# Side-chain replacements in a nanobody against a Listeria bacteriocin immunity protein

The starting design is a 121-residue nanobody (VHH) modelled against a largely helical site on a Listeria bacteriocin immunity protein, of which the sequence shown may be one domain.

Target: MNEKETKIFHYISEAYSDKKIQSNTELAGLLLKYAKMLEEGAEHKLVCVKLSNAISRYLVTHKLQSPEALTKLFDRIQPEAQEYRAEMSVNTWLNIF

Starting design: QVQLQESGGGLEQPGGSLRLSCATSGVISRFLHMGWYRQAPGKQRELVATFSVDDDTKYADFVEGRFTISRDNAKNTVYLQMNGLRPEDTAVYYCHAQSLSVSLGQLVDYWGQGTQVTVSS

Predicted starting complex, target first:
Amino acid sequence: MNEKETKIFHYISEAYSDKKIQSNTELAGLLLKYAKMLEEGAEHKLVCVKLSNAISRYLVTHKLQSPEALTKLFDRIQPEAQEYRAEMSVNTWLNIF
Amino acid sequence: QVQLQESGGGLEQPGGSLRLSCATSGVISRFLHMGWYRQAPGKQRELVATFSVDDDTKYADFVEGRFTISRDNAKNTVYLQMNGLRPEDTAVYYCHAQSLSVSLGQLVDYWGQGTQVTVSS
């Protein structure tokens, strides 16, 4: 992993250390999935977007209730996730024209 | 699988200094926590100093400003500068790291072999 991927891995690890997340099988498994993607070489912005989407889906299916550590992780990954979404919009535009 | 290797221990006089090093096979910024513990004969292992990647450092009260933890991310090495050594600092000093193991689904603690620090009385 490069420096940016390692930083995101650290954020996931910090959230995983929270007792409320560890005891929640769905959240623990979600975080491990995206930590695994980083270890397998997925680009950090892509992981941030996918993780952001997964957290959003969890919130919708759980009446917008979540441990504070999950919200902290969500906020930390937003800058990279938004950069990826912006890049995907540019790529779509270029492919049309 | 993280490996930690301590060095820099030895015999010192009261008031002397030592610098401990811990070389790691892992990337320091990936660890959740990394730092130093010590264990004197007949006592429990106790925290000396720790940091997280966000530069949140913590020292045990007995350090009293005498020790400084630092890191060199390029060398994957953590240091403990020990000044003002006292006989009660005599112990085996262990490097410690905590990381998420994706394969185990657990936070895992890694320990070095330890390095002996002896301060003569």
């Amino acid at each position: 992993m490069n420096e940016k991927e390692t930083k995101i891995f650290h954020y996931i690890s910090e959230a995983y250390s929270d007792k409320k997340i560890q005891s929640n099988t769905e959240l623990a498994g979600l975080l491990l999935k995206y930590a695994k993607m980083l270890e397998e070489g997925a680009e950090h912005k892509l992981v941030c977007v996918k993780l952001s989407n997964a957290i959003s889906r969890y919130l919708v299916t759980h009446k917008l209730q979540s441990p504070e550590a999950l919200t902290k992780l969500f906020d930390r990954i937003q800058p990279e996730a938004q950069e990826y979404r912006a890049e995907m919009s540019v790529n779509t535009w270029l492919n049309i024209f | 699988q993280v490996q930690l290797q301590e060095s820099g221990g030895g015999l010192e006089q009261p008031g002397g200094s030592l610098r401990l090093s811990c070389a790691t096979s892992g990337v320091i910024s990936r660890f959740l926590h990394m730092g130093w513990y010590r264990q004197a004969p007949g006592k429990q292992r106790e925290l000396v100093a720790t940091f997280s990647v966000d530069d949140d450092t913590k020292y045990a009260d007995f350090v009293e400003g005498r020790f400084t933890i630092s890191r060199d991310n390029a060398k994957n090495t953590v240091y403990l500068q020990m000044n003002g050594l006292r006989p009660e600092d005599t112990a085996v000093y262990y490097c410690h790291a905590q990381s998420l193991s994706v394969s185990l689904g657990q936070l895992v603690d890694y320990w070095g072999q330890g390095t002996q620090v002896t301060v003569s009385s």

Numbering is sequential along each chain and follows no antibody scheme. The binder's CDR3 lies across target F9, S13, Y16, S17, L32 and A35, while CDR1 and CDR2 meet target H10 and E14 and form salt bridges with E39 and R76. All structures and binding effects are computed rather than measured, and may be mistaken. Each candidate is compared with the baseline, the best design up to that point, and replacements always name binder residues.

## 1. S29T

S29, in CDR1, only grazes target T6 and H10. Threonine here makes no appreciable difference in silico. Its contacts are equally faint, so the added methyl group probably finds little to bury against. The starting design remains the baseline.

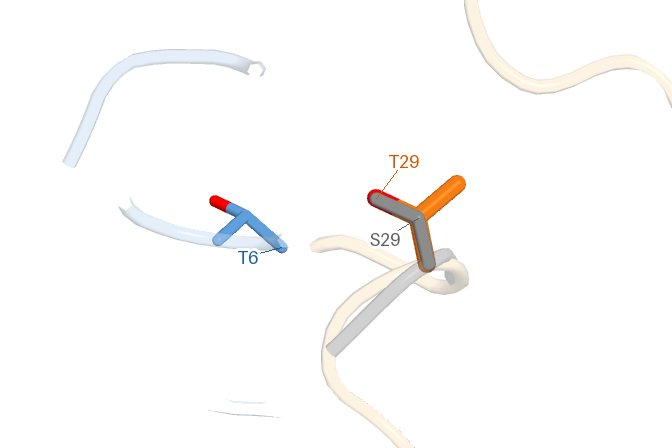
S29T near target T6, with the old side chain in gray, the new one in orange and target residues in blue. The close-ups each come from a single predicted structure, whose polar contacts are dashed; a bond that most other predictions lack is treated as absent in the text.

## 2. L100D/G105Y

In CDR3, L100 nestles among target F9, S13, Y16 and L32, and the backbone of G105 hydrogen-bonds to target Y16. The candidate is predicted to bind far worse and has no reliable placement on the target. A carboxylate on this mostly nonpolar patch is likely costly, but the tyrosine could also be responsible.

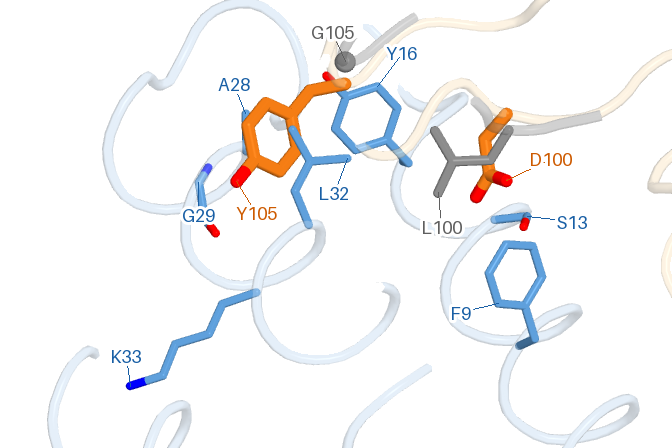
L100D/G105Y laid onto the baseline pose, near target F9, S13, Y16 and L32.

## 3. F31L

F31, in CDR1, hydrogen-bonds to target H10 through its backbone. The leucine candidate is predicted to bind about as well and is not adopted. L31 only brushes H10, while binder S29 gains a backbone hydrogen bond to it and binder L32 reaches target S13. The contacts seem to be redistributed without net gain.

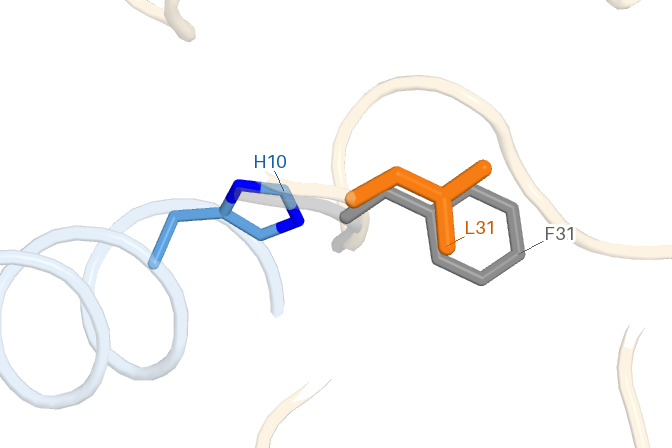
F31L beside target H10.

## 4. D54K/G105W

D54, in CDR2, forms a salt bridge with target R76 but lies near the like-charged E14; G105 bonds to target Y16. Together the replacements underperform in silico. W105 keeps the backbone bond and adds contact with target G29 and L32, while K54 puts a positive charge near target K72 and R76. Repulsion is plausible, although losing the glycine may also matter.

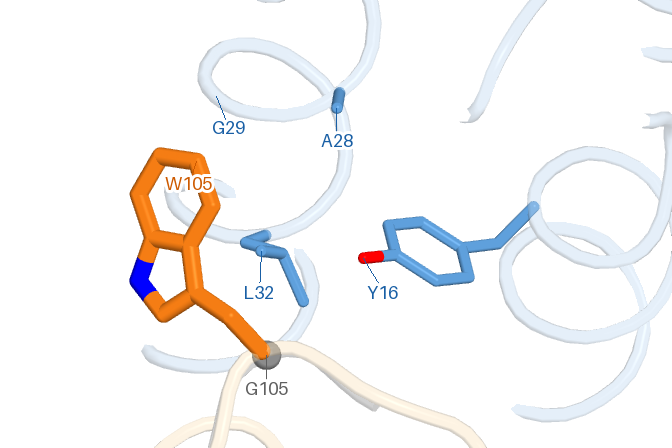
G105W near target Y16, A28, G29 and L32.

## 5. L107F

L107, in CDR3, rests against target Y16 and S17. With phenylalanine, the design is predicted to bind better. The ring retains those contacts and extends to target S13, probably covering the helix surface more fully than leucine does. L107F is carried forward into the baseline.

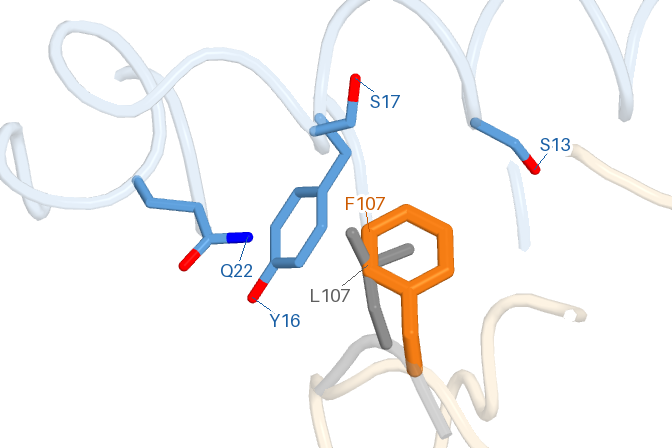
L107F near target S13, Y16, S17 and Q22.

## 6. R30I/D54N

R30, in CDR1, leans on target M1 and F9 and pairs with E39, while D54 pairs with target R76. This candidate underperforms the baseline in silico. I30 lies against target M1, T6 and F9, and N54 only skims E14 and R76. Losing both salt bridges may explain the decline, but the two effects cannot be separated.

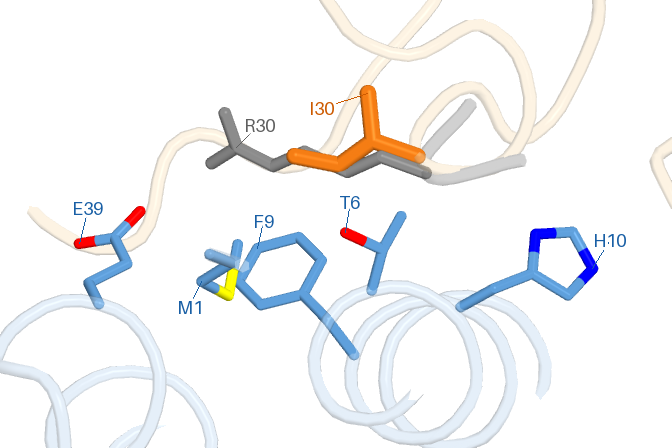
R30I among target M1, T6, F9, H10 and E39.

## 7. L32F

Binder L32, in CDR1, contacts target E14. Predicted binding is essentially unchanged by phenylalanine, and the baseline stands. F32 adds target S13 and binder D54 gains a hydrogen bond and packing with target Y11, but binder R30 loses its packing against M1 and F9. The gains and losses may cancel.

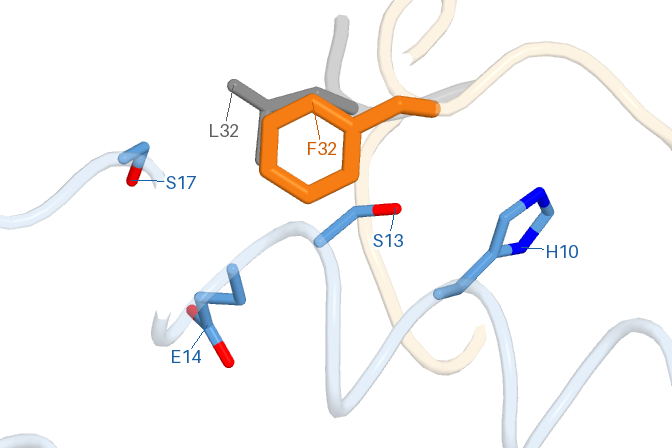
L32F near target H10, S13, E14 and S17.

## 8. G105S

G105 meets target Y16 through a backbone hydrogen bond. Serine in its place is predicted to bind far worse. The bond survives, so the contacts do not explain the loss. Glycine can adopt backbone angles that strain other residues, and CDR3 may depend on that freedom.

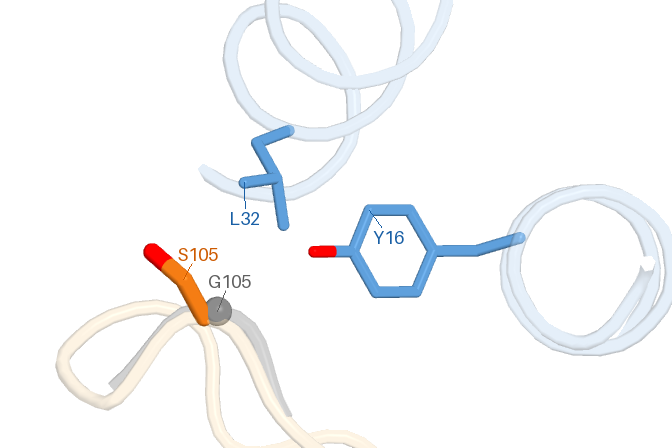
G105S beside target Y16 and L32.

## 9. L100D/V102A

L100 covers target F9, S13, Y16 and L32, and its CDR3 neighbour V102 sits against target F9, A35, K36 and E39. The pair underperforms by a wide margin in silico, with no dependable binding pose. Charging one hydrophobic side chain and shortening the other probably undermines the packing around F9, though neither change is isolated.

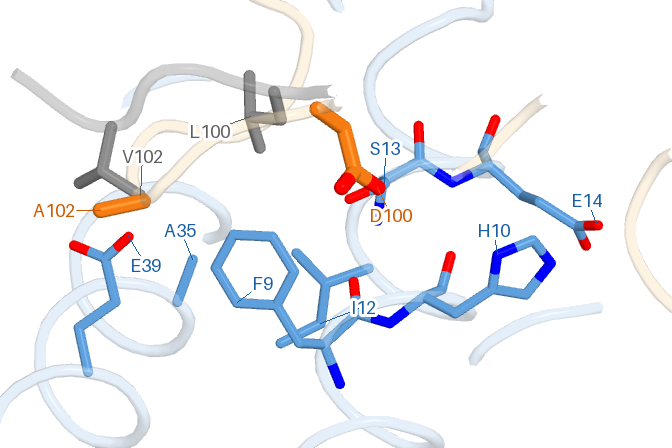
L100D/V102A laid onto the baseline pose, near target F9, S13, A35 and E39.

## 10. D54E

D54 lies between an opposite charge, target R76, and a like charge, target E14. Glutamate performs on a par with it in silico. Both the salt bridge and the proximity to E14 persist, so the extra methylene apparently leaves the balance undisturbed. Aspartate is retained.

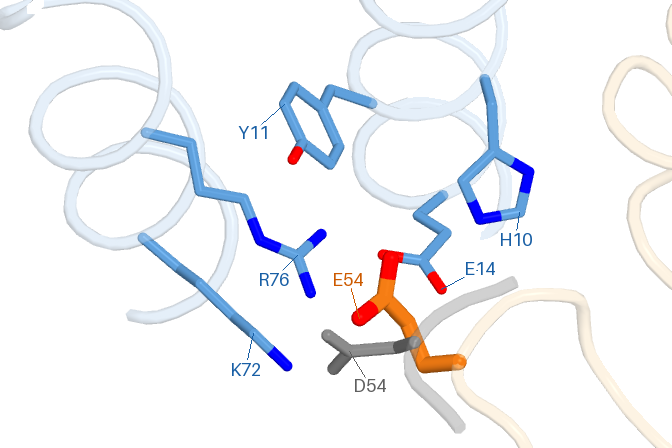
D54E near target H10, Y11, E14, K72 and R76.

## 11. G105N

Asparagine replaces the glycine whose backbone bonds to target Y16. The result is predicted to bind much worse. N105 keeps that bond and even adds contact with target L32, so the contacts again offer no explanation. As with serine, an effect on loop conformation is plausible.

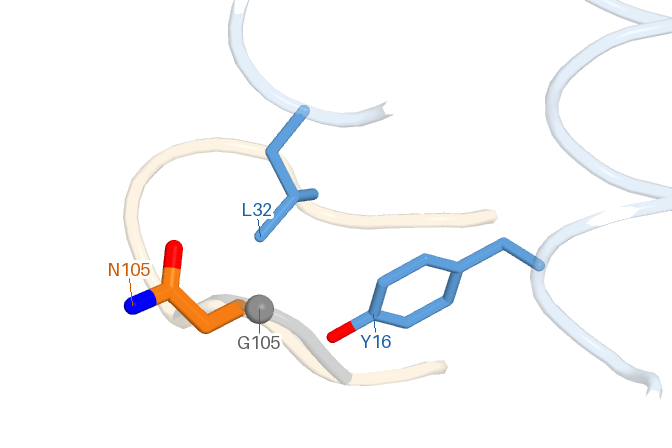
G105N beside target Y16 and L32.

## 12. F107W

F107 spans target S13, Y16 and S17. Tryptophan here underperforms heavily in silico, and the complex cannot be modelled with confidence. The larger indole may fit poorly where a phenyl ring lies comfortably.

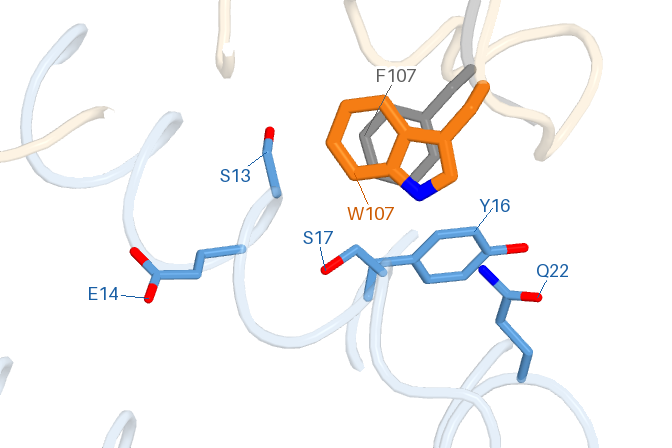
F107W near target S13, E14, Y16, S17 and Q22.

## 13. Q106W

Q106, in CDR3, makes no consistent contact with the target. The candidate is predicted to bind far worse. W106 has no lasting contact either, leaving the cause unclear. A bulky residue between binder G105 and F107 might disturb the loop that positions them.

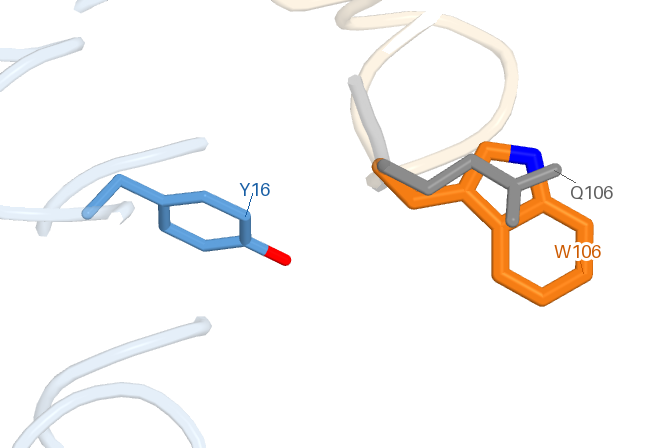
Q106W with target Y16.

## 14. S29D/D54S

S29 lightly touches target T6 and H10, and D54 pairs with target R76 close to E14. In silico, the candidate is level with the baseline and is not adopted. D29 makes a backbone hydrogen bond to H10, and S54 hydrogen-bonds to H10, E14 and R76. These bonds, with relief of the repulsion from E14, may compensate for the lost salt bridge.

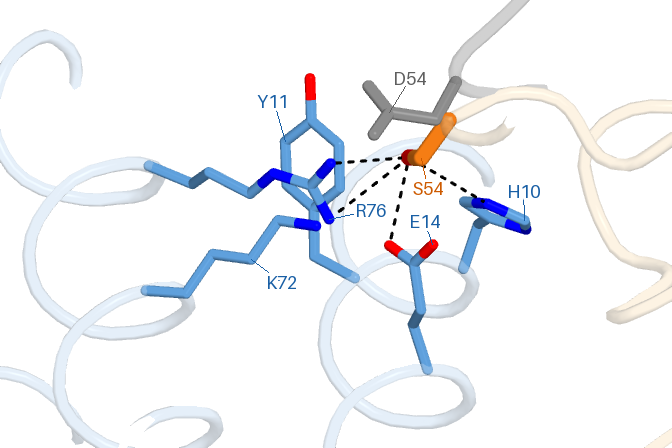
D54S near target H10, Y11, E14, K72 and R76.

## 15. L32F/V53F

Binder L32 contacts target E14, and V53, in CDR2, contacts target H10. The double replacement outperforms the baseline in silico, and both changes are carried forward. F32 lies against target S13 and E14, and F53 against H10, Y11 and E14. Meanwhile, binder R30 loses its F9 contact and E39 salt bridge, and binder F31 its backbone bond to H10. Since L32F alone was neutral, the gain probably comes from the broader coverage by F53, alone or in concert with F32.

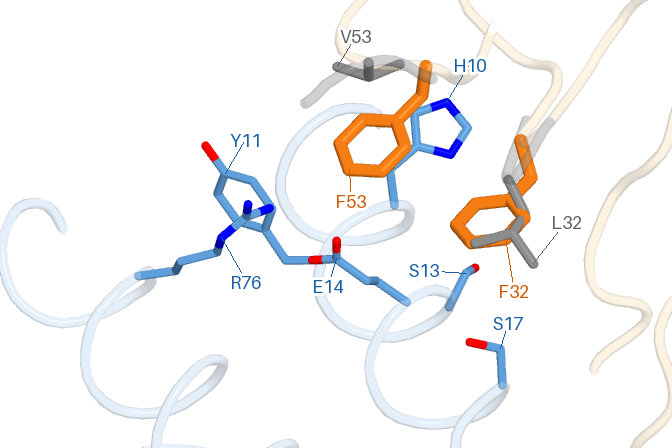
L32F/V53F near target H10, Y11, S13, E14, S17 and R76.

## 16. F31Q

In the current baseline, F31 makes only glancing contact with target H10. Glutamine is predicted to bind far worse. Q31 contacts target M1, the backbone bond to H10 shifts from binder S29 to R30, and binder F32 loses its hold on S13 and E14. Given that leucine was tolerated in the starting design, a hydrophobic residue here may help keep CDR1 in shape.

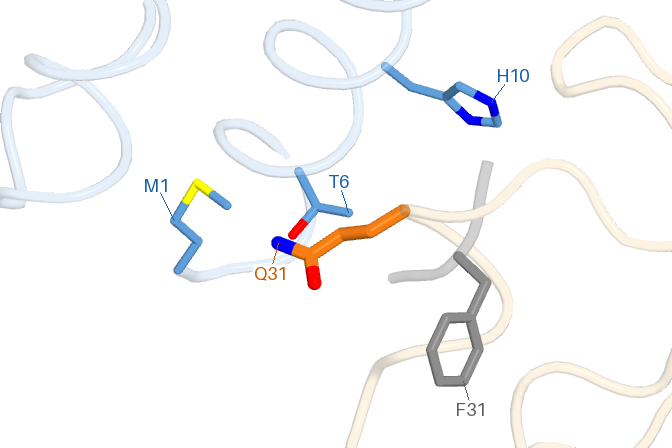
F31Q near target M1, T6 and H10.

## 17. L100N/G105H

L100 occupies the patch formed by target F9, S13, Y16 and L32, and G105 bonds to Y16. The candidate underperforms severely in silico and has no trustworthy pose. An amide probably suits this nonpolar patch poorly, but replacing G105 alone has already produced large predicted losses, so the share due to L100N is unknown.

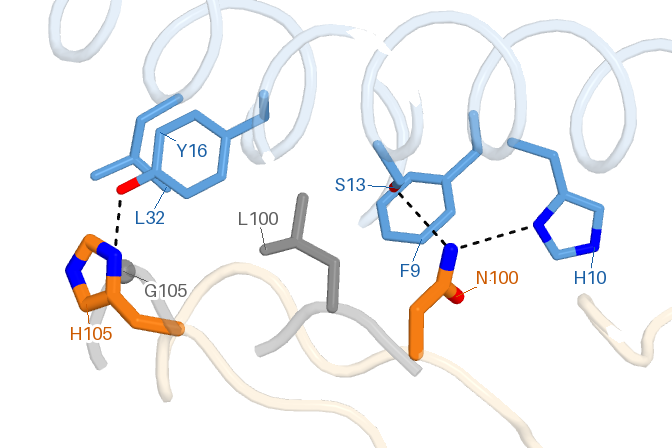
L100N/G105H laid onto the baseline pose, near target F9, H10, S13, Y16 and L32.

## 18. S29P/F107W

S29 now makes a backbone hydrogen bond to target H10, and F107 covers target S13, Y16 and S17. This combination is predicted to bind worse. P29 preserves the bond, but W107 touches only S13 and S17, and binder L100 loses contact with target F9 and L32. Together with candidate 12, this suggests that tryptophan unseats CDR3, although proline may contribute.

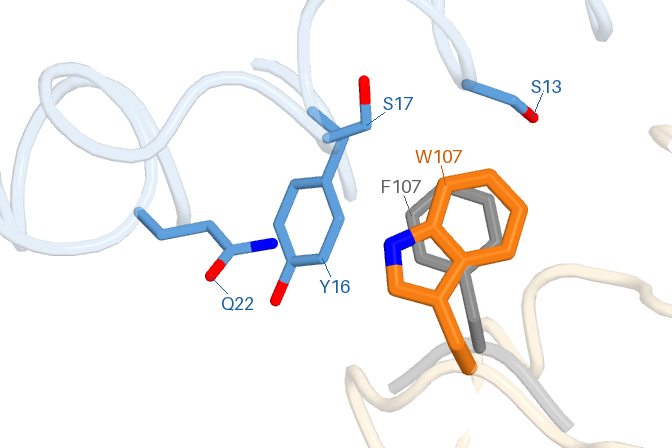
F107W near target S13, Y16, S17 and Q22.

## Final design and what the predictions favor

The best design is candidate 15, which carries L32F/V53F/L107F. It is predicted to bind far better than the starting design, with a confidently modelled interface.

Final design: QVQLQESGGGLEQPGGSLRLSCATSGVISRFFHMGWYRQAPGKQRELVATFSFDDDTKYADFVEGRFTISRDNAKNTVYLQMNGLRPEDTAVYYCHAQSLSVSLGQFVDYWGQGTQVTVSS

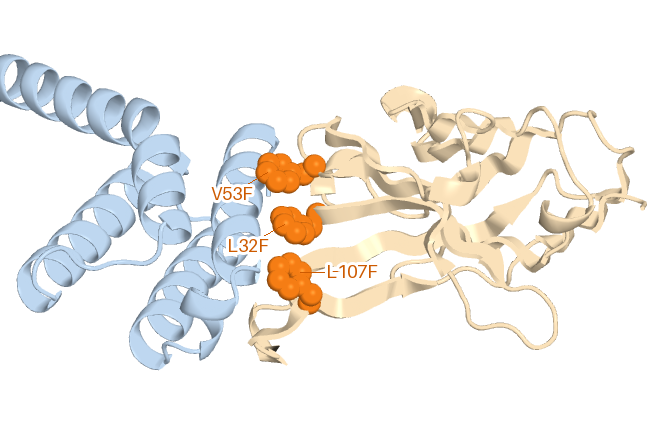
The final complex, with the target in pale blue, the binder in pale orange and the side chains that differ from the start as orange spheres.

The predictions favor hydrophobic coverage of the target helix running from F9 to S17. In CDR3, this means L100 and V102 around target F9, glycine at 105 with its backbone bond to target Y16, and phenylalanine at 107 over target S13, Y16 and S17. The support for L100 and V102 comes from their contacts and from paired replacements only. Further along the site, the predictions favor phenylalanine at binder 53 against target H10, Y11 and E14, accompanied by F32 and a hydrophobic residue at 31.

Binder positions 29 and 54 appear more permissive, accepting some small polar or acidic residues, and neither starting salt bridge persists in the final design. The predictions argue against replacing G105, against tryptophan at 106 or 107 and against glutamine at 31. Less directly, they also discourage polar or charged residues at 100 and a positive charge at 54, beside target K72 and R76.